Mutating a minibinder against a Chloroflexota GNAT acetyltransferase

The target is a GNAT family acetyltransferase from a Chloroflexota bacterium.

Target sequence: MDCRLKISVRPFTEEDYDSVITLWEKIFPGALPHNNPARDLRTRREVPSELFLVAIGEGRILGTVMAGLDGQQGWVYYLGVDPSFRRQGIGTSLMKRVEARLREMGCLELHLQIWASKAEVQAFYENLGYVSEGRQTMGKRL

Starting binder: MSAAERLIEILKNADDEQLDAAIDRFIDIFREEGQATDEIVEAFKLLIDKLGEERAGYFNMRLYLEFGPQALMQLYFQQ

Backbone model:
Amino acid sequence: MDCRLKISVRPFTEEDYDSVITLWEKIFPGALPHNNPARDLRTRREVPSELFLVAIGEGRILGTVMAGLDGQQGWVYYLGVDPSFRRQGIGTSLMKRVEARLREMGCLELHLQIWASKAEVQAFYENLGYVSEGRQTMGKRL
Amino acid sequence: MSAAERLIEILKNADDEQLDAAIDRFIDIFREEGQATDEIVEAFKLLIDKLGEERAGYFNMRLYLEFGPQALMQLYFQQ
Repeated sequence: MDCRLKISVRPFTEEDYDSVITLWEKIFPGALPHNNPARDLRTRREVPSELFLVAIGEGRILGTVMAGLDGQQGWVYYLGVDPSFRRQGIGTSLMKRVEARLREMGCLELHLQIWASKAEVQAFYENLGYVSEGRQTMGKRL
Repeated sequence: MSAAERLIEILKNADDEQLDAAIDRFIDIFREEGQATDEIVEAFKLLIDKLGEERAGYFNMRLYLEFGPQALMQLYFQQ
């Protein structure tokens, strides 16, 4: 019997602040010293509510997704998963939930950017129904 | 020259240390301007292209948290 990681996805809340910073420090391990995300997040005035989602597993935040909607056009600006927990469906869970929420909000098309040098990232989004739109952009009709 | 035009010139020949500082510089310029002018969009797209995936993800995260999703929509989908 395979013990699979149970994942739940919900909107970010202010109580998640420190946990999300800890996650981001694992994703960006000292790559930009002047841009330490832990130091900057506490001074921000706006926290987007319904389209900033966290993935919870083993009592921890293991991933985040950030999206936006303008009219009927949506964009995913960030999808990040704890490097130690990749390939366990966390990214898929985050994308499926944010897509569902965007659909409920009237989004017809959802777009995102990928880097061409990451074929596995392209395949990930293709398995979710996204297609290339050229110039490092992929999209999906919702 | 505008601040965004000066940033564009810096980015043309930027080394890694200048790229690390450019995220903060762009955010300051965008905050001061308050809208996505043509030069700001050009600087944004040049910076995103040069940063690579991890740093670009970090940059998008910073912009999202500072300015919200509508600002990012303007930078990506200039109208």

All structures and binding effects here are model predictions, so experiments might tell a different story.

The first round makes Y64I in helix 4 of the binder. Tyr64 rests against the target's Met66, Ala67 and Tyr77 and hydrogen-bonds to the Ala67 backbone. Predicted affinity decreases sharply, and the model cannot place the mutant reliably. Isoleucine is hydrophobic too, but has neither a flat ring nor a hydroxyl, so the site probably needs tyrosine's shape, its hydrogen bonding or both. The starting design remains the template, the best design so far.

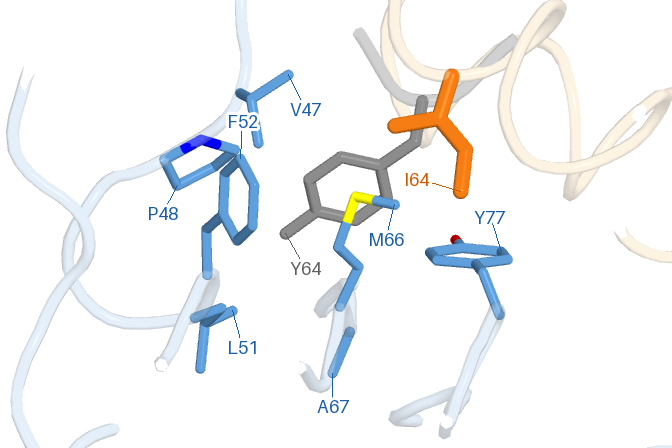
Y64I near target Met66, Ala67 and Tyr77, with the old side chain gray, the new one orange and target residues blue. Here and below, any dashes link polar atoms that lie close in one sampled model; a bond that most other predictions lack is treated as absent in the text.

Round 2 pairs R62G with F67W, both in helix 4. Arg62 hydrogen-bonds to target Asn35 and forms a salt bridge with Asp40, while Phe67 only grazes target Glu46. The pair comes out far behind in the prediction, with no dependable binding mode. Glycine may loosen the helix, or tryptophan may be too bulky, but the two effects cannot be separated.

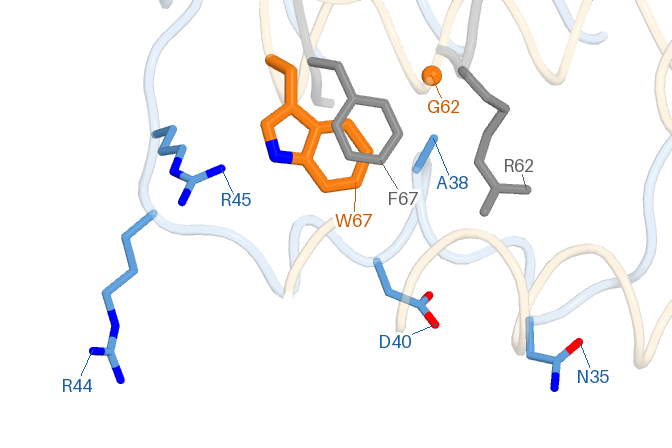
R62G and F67W, with target Asn35, Asp40 and Arg44.

Next is D24T in helix 2, where Asp24 brushes the target's His34 and Asn35. Predicted affinity is essentially unchanged. The threonine makes no lasting contact, which suggests that the aspartate contributes little. The template stays as it is.

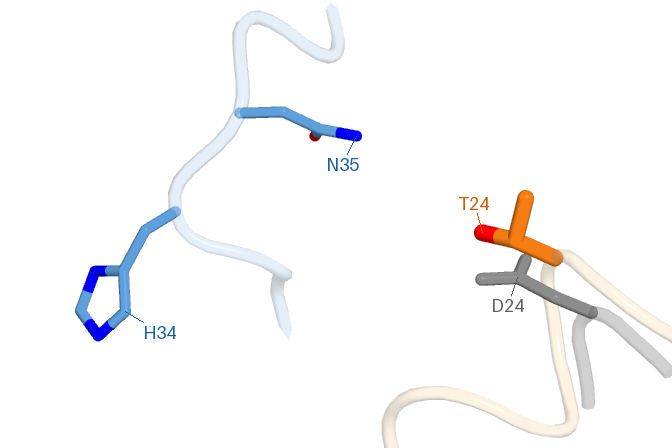
D24T beside target His34 and Asn35.

Round 4 combines I48M and F67Y. Ile48, in helix 3, leans on target Trp115, and Phe67 has only its glancing contact with target Glu46. The result is level with the template by the score, and neither mutation is kept. Met48 still meets Trp115 and Tyr67 finds no stable partner, so one hydrophobic contact seems simply to replace another.

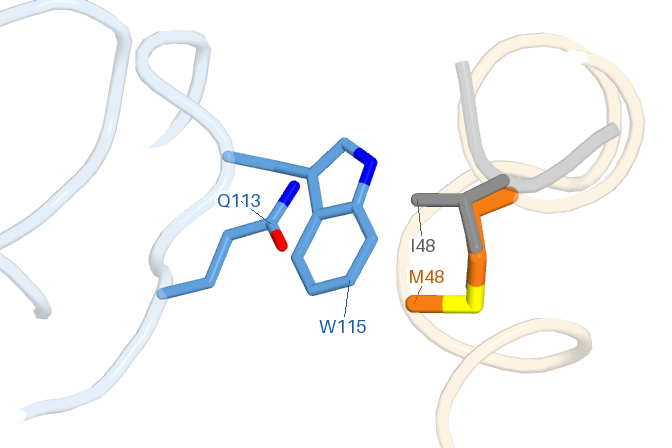
I48M with target Gln113 and Trp115.

In round 5, R55Y accompanies Y64E. Arg55, in helix 4, has no regular contact with the target, whereas Tyr64 sits on target Met66, Ala67 and Tyr77. This variant is predicted to bind much more weakly, and its placement is uncertain. Given round 1, losing Tyr64 is the likely cause, and a charge would suit its largely nonpolar surroundings poorly. R55Y could also contribute.

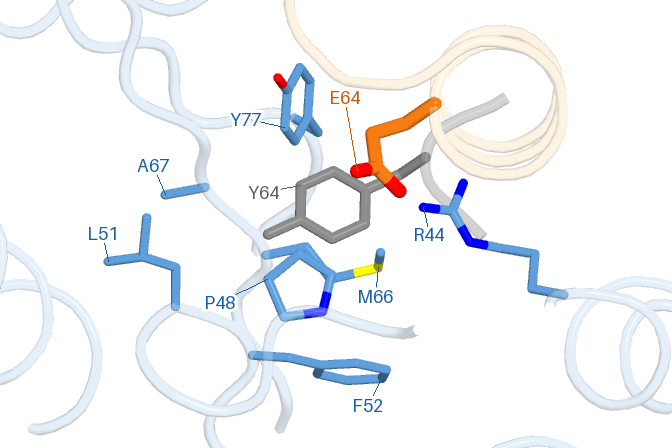
Y64E among target Phe52, Met66, Ala67 and Tyr77.

Round 6 tries I23N and L65H. Ile23, in helix 2, does not engage the target, but Leu65, in helix 4, nestles against the target's Trp24, Leu41 and Phe52. The predicted effect is negative. His65 lies against target Arg44 instead, and binder Tyr64 stops packing against target Ala67. A polar ring is plausibly a poor match for that hydrophobic patch, although Asn23, still without a target contact, might also unsettle the binder's fold.

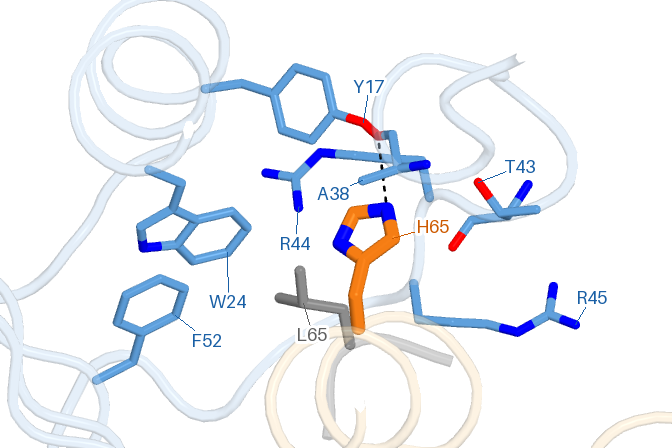
L65H with target Trp24, Arg44 and Phe52.

Round 7 changes two helix 4 tyrosines through Y58F and Y64R. Tyr58 touches target Phe28, Leu32 and Asn35 and hydrogen-bonds to the Asn35 backbone, while Tyr64 occupies its site by target Met66, Ala67 and Tyr77. The variant is far inferior by the score, and the model settles on no trustworthy complex. Isoleucine, glutamate and arginine at 64 have now all shown this pattern, pointing to a need for the tyrosine itself. Any cost of removing the Tyr58 hydroxyl stays hidden.

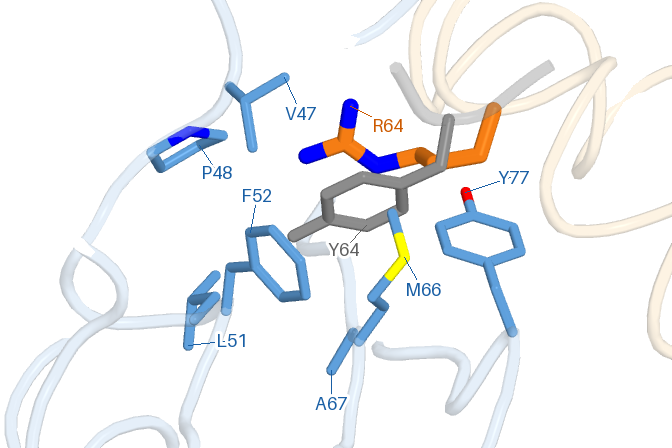
Y64R among target Pro48, Met66, Ala67 and Tyr77.

E54D, in round 8, shortens a helix 4 side chain that lies against target Phe28. The prediction hardly moves, and the template is retained. Asp54 still reaches Phe28. Elsewhere, binder Arg62 loses its salt bridge to target Asp40, and binder Tyr58 and Leu65 lose their packing on target Asn35 and Leu41 respectively, so those particular contacts may matter little.

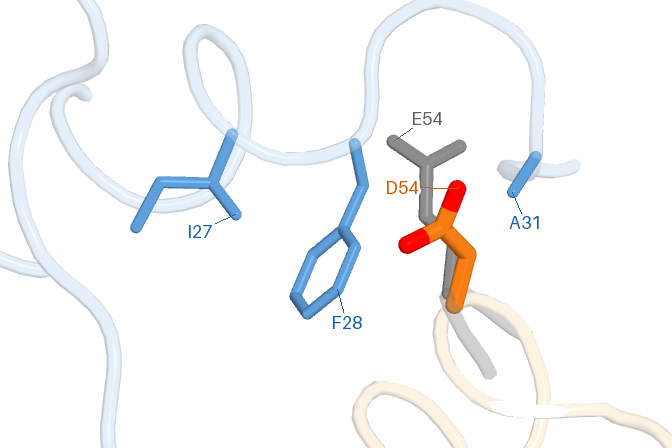
E54D near target Ile27, Phe28 and Ala31.

Round 9 brings M61D and Q79I. Met61 extends from helix 4 into the target's Trp24, Phe28, Pro37 and Met66, and Gln79, at the binder's C-terminus, has no consistent target contact. Predicted affinity decreases steeply, leaving no reliable structure of the complex. M61D is the stronger suspect, though untested alone, because burying a carboxylate among nonpolar side chains strips away its water without offering a compensating partner.

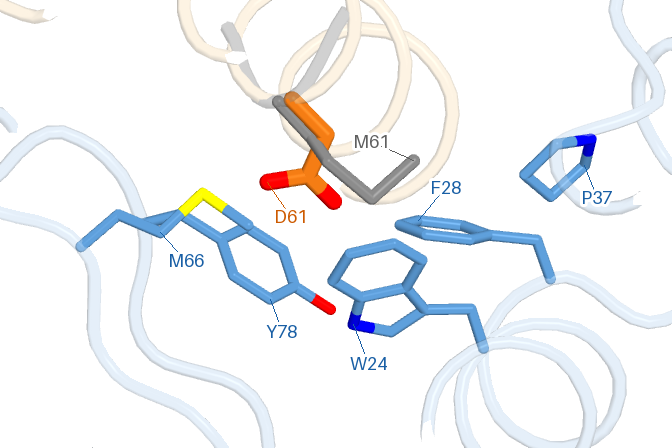
M61D, overlaid on the earlier design's pose, with target Trp24, Phe28, Pro37, Met66 and Tyr78.

Round 10 makes R55K, at a helix 4 position that has no steady partner on the target. The predicted effect is neutral, so the mutation is dropped. Lysine keeps the charge and likewise stays out of contact. The salt bridge from binder Arg62 to target Asp40 again disappears without evident cost, along with some packing by binder Tyr58 and Leu65.

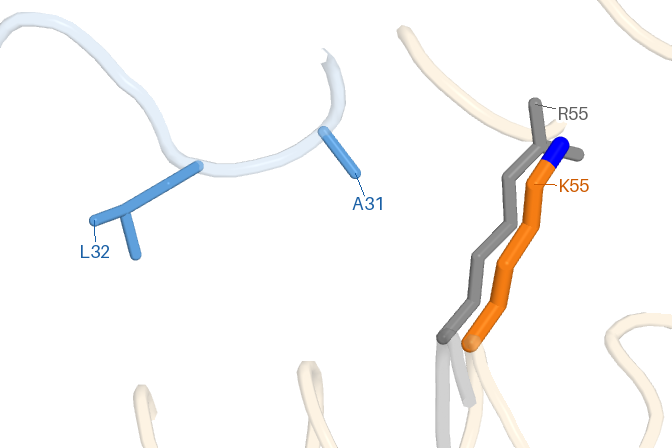
R55K near target Ala31 and Leu32.

Round 11 introduces I48A and E53D. Both old residues touch target Trp115, and Glu53, in helix 4, also forms a salt bridge with target Lys118. This design is predicted to bind more tightly and becomes the template. Ala48 still contacts Trp115, Asp53 moves to target Ala116, and binder Tyr76 now reaches Trp115 too. The gain comes despite losing the salt bridge and the contacts of binder Leu65 with target Leu41 and Phe52. Shorter side chains may let the binder settle closer around Trp115, but neither mutation can be credited individually.

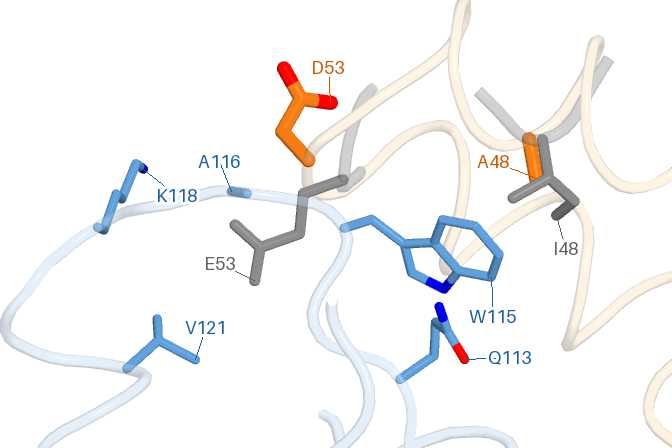
E53D and I48A with target Trp115, Ala116 and Lys118.

Round 12 adds D20N in helix 2, where Asp20 has no persistent target contact in the new template. The two designs tie, near enough, in the prediction. Asn20 does touch target Leu32, but this contact apparently adds little, and the mutation is not carried forward.

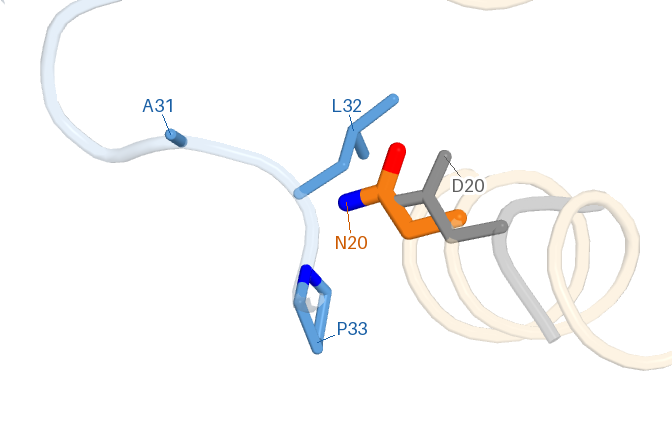
D20N beside target Ala31, Leu32 and Pro33.

A48F and M73S make up round 13. Ala48 touches target Trp115. Met73, in helix 5, spreads over target Gly68, Leu69, Asp70 and Trp75, and has a backbone hydrogen bond with target Tyr77. The variant comes out behind in the prediction. Phe48 still meets Trp115, while Ser73 touches and hydrogen-bonds to Asp70 alone. That polar bond probably cannot replace methionine's broad packing, though added bulk at 48 may share the blame.

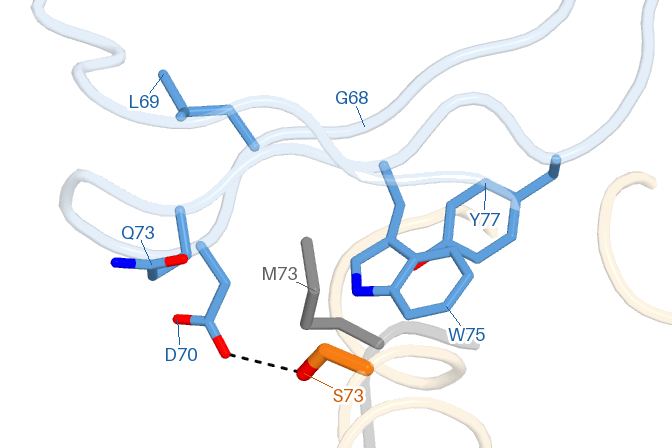
M73S with target Gly68, Leu69, Asp70, Trp75 and Tyr77.

Round 14 tests A48L with D53L, replacing residues that contact target Trp115 and Ala116 respectively. The double mutant is predicted to bind more weakly. Both leucines lie against Trp115, and some packing appears elsewhere, while binder Met73 loses target Leu69. More hydrophobic bulk around the tryptophan brings no benefit here, perhaps because it disturbs the fit reached in round 11.

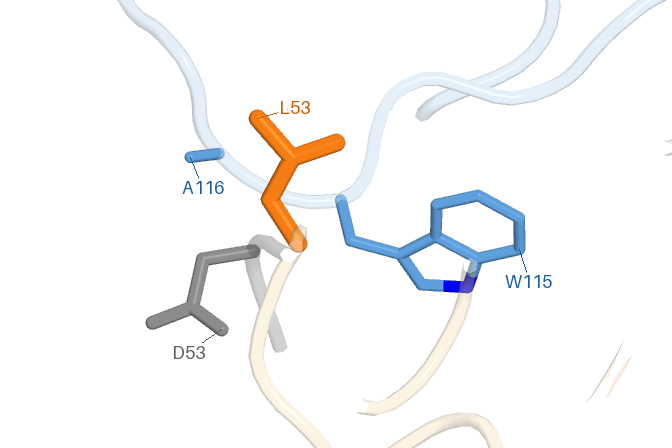
D53L next to target Trp115 and Ala116.

Round 15 makes F77R in the binder's tail. Phe77 touched target Trp75 in the starting design, but has no stable target contact in the current template. Predicted affinity increases greatly, and the mutant becomes the template. Arg77 has no stable partner either, so the contacts do not explain the gain. One possibility is that an exposed position is better served by a charged side chain than by a hydrophobic ring.

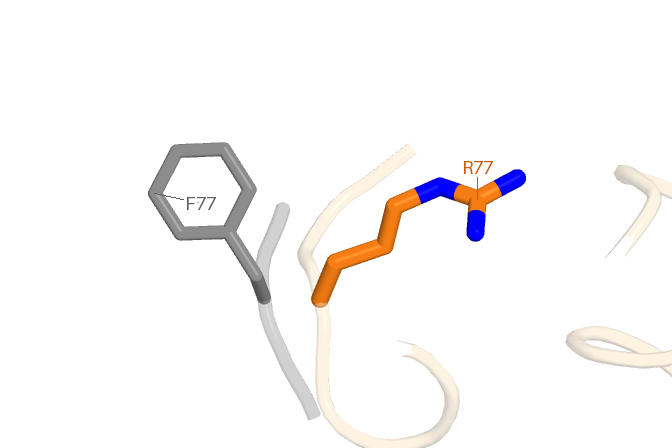
F77R, with no target residue close enough to be drawn.

In round 16 the mutations are L65K and Q70L. Leu65 now sits among target Trp24, Pro37, Leu41 and Met66, and Gln70, in helix 5, just skims target Leu69. The predicted effect is strongly negative, and the binder's position becomes uncertain. Together with round 6, this suggests that the patch around position 65 disfavors polar side chains, although both rounds include a second mutation.

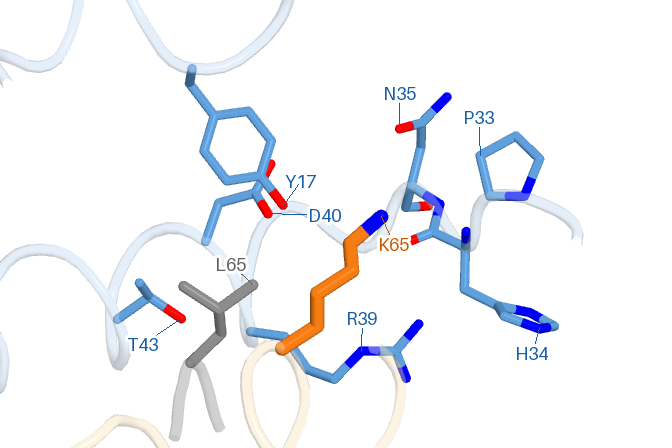
L65K with target Tyr17, Asn35, Arg39 and Asp40.

Round 17 is A56G, removing a helix 4 methyl group that rests on target Trp115. The mutant is inferior by the score. Gly56 loses that contact, and new polar interactions elsewhere, including a restored salt bridge from binder Arg62 to target Asp40, do not make up the difference. Binder Tyr58 also slips off target Leu32. Alanine probably supplies both a close fit to Trp115 and a steadier helix.

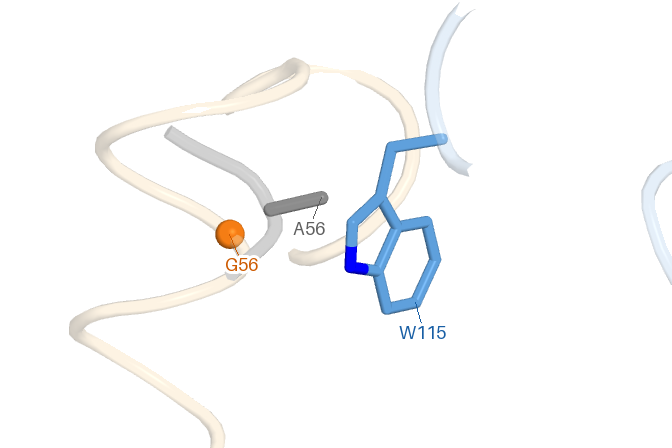
A56G beside target Trp115.

Round 18 combines G52F and R62Q. Gly52, in the loop before helix 4, lightly touches target Trp115 and Ala116, and Arg62 now only brushes target Asn35. Predicted affinity decreases by a wide margin. Gln62 keeps that faint contact and Phe52 finds no lasting partner. Binder Phe44 loses target Trp115, though binder Glu54 and Asn60 gain contacts. The loop may need glycine's backbone freedom, but round 2 also lost Arg62 and fared badly, so either mutation could be responsible.

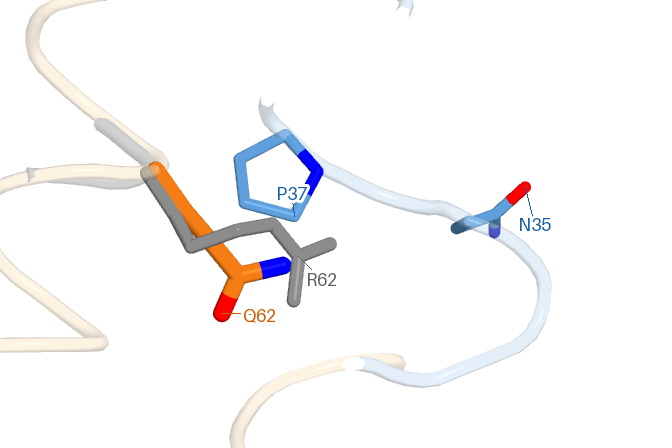
R62Q near target Asn35 and Pro37.

Round 19 makes P69S at the start of helix 5, where Pro69 presses against target Ser49. The mutant comes out behind in the prediction. Ser69 has only fleeting contacts with target Pro48, Ala67, Gly68 and Tyr77. Proline likely offers a better packing surface and a more rigid start to the helix.

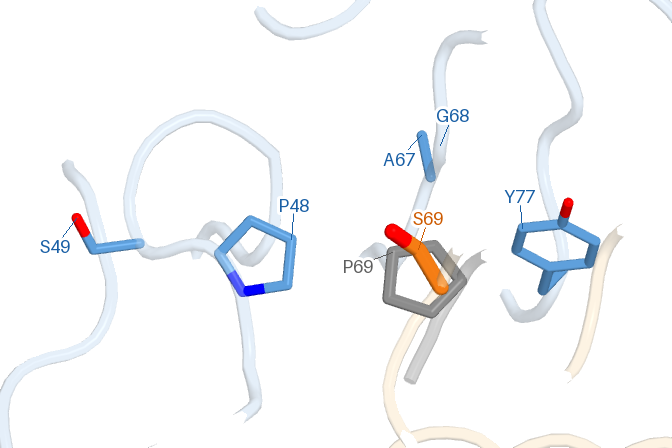
P69S with target Pro48, Ser49, Ala67, Gly68 and Tyr77.

The best design overall is the round 15 template, carrying I48A, E53D and F77R. It is predicted to bind much more tightly than the starting binder, with a confidently modelled interface.

Final binder: MSAAERLIEILKNADDEQLDAAIDRFIDIFREEGQATDEIVEAFKLLADKLGDERAGYFNMRLYLEFGPQALMQLYRQQ

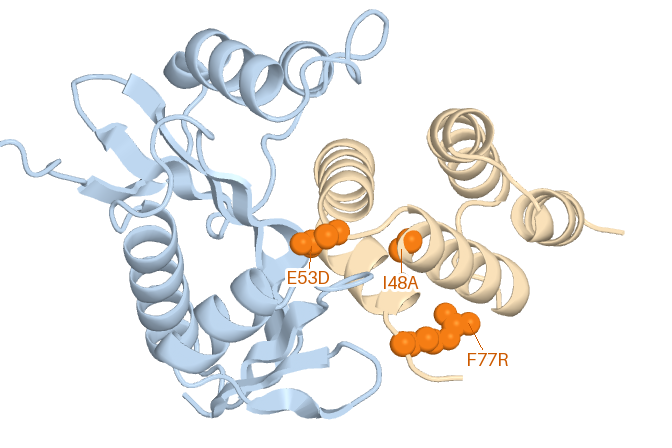
The final complex, with the target pale blue, the binder pale orange and the side chains changed by I48A, E53D and F77R as orange spheres.

For this target, the predictions favor an interface built mainly on helix 4. The clearest preference is for binder Tyr64, lying on target Met66 and Tyr77 and hydrogen-bonding to the Ala67 backbone. Binder Met61 and Leu65 appear to need nonpolar side chains to cover the patch around target Trp24 and Met66, with binder Tyr58 alongside on target Phe28 and Leu32. In helix 5, the favored residues are a rigid Pro69 and a long, nonpolar Met73, while binder Tyr76 reaches target Trp75 and Trp115.

Around target Trp115, the predictions favor compact binder residues: Ala56, and Ala48 together with Asp53. In the tail, they prefer arginine to phenylalanine at binder position 77, for reasons that remain unclear. They argue against replacing Tyr64, putting charged or polar groups at 61 or 65, or using glycine at 56, and, less certainly, against adding bulk at 48, 52 or 53. Salt bridges at the rim come and go without tracking predicted affinity, so preserving the hydrophobic fit looks like the higher priority.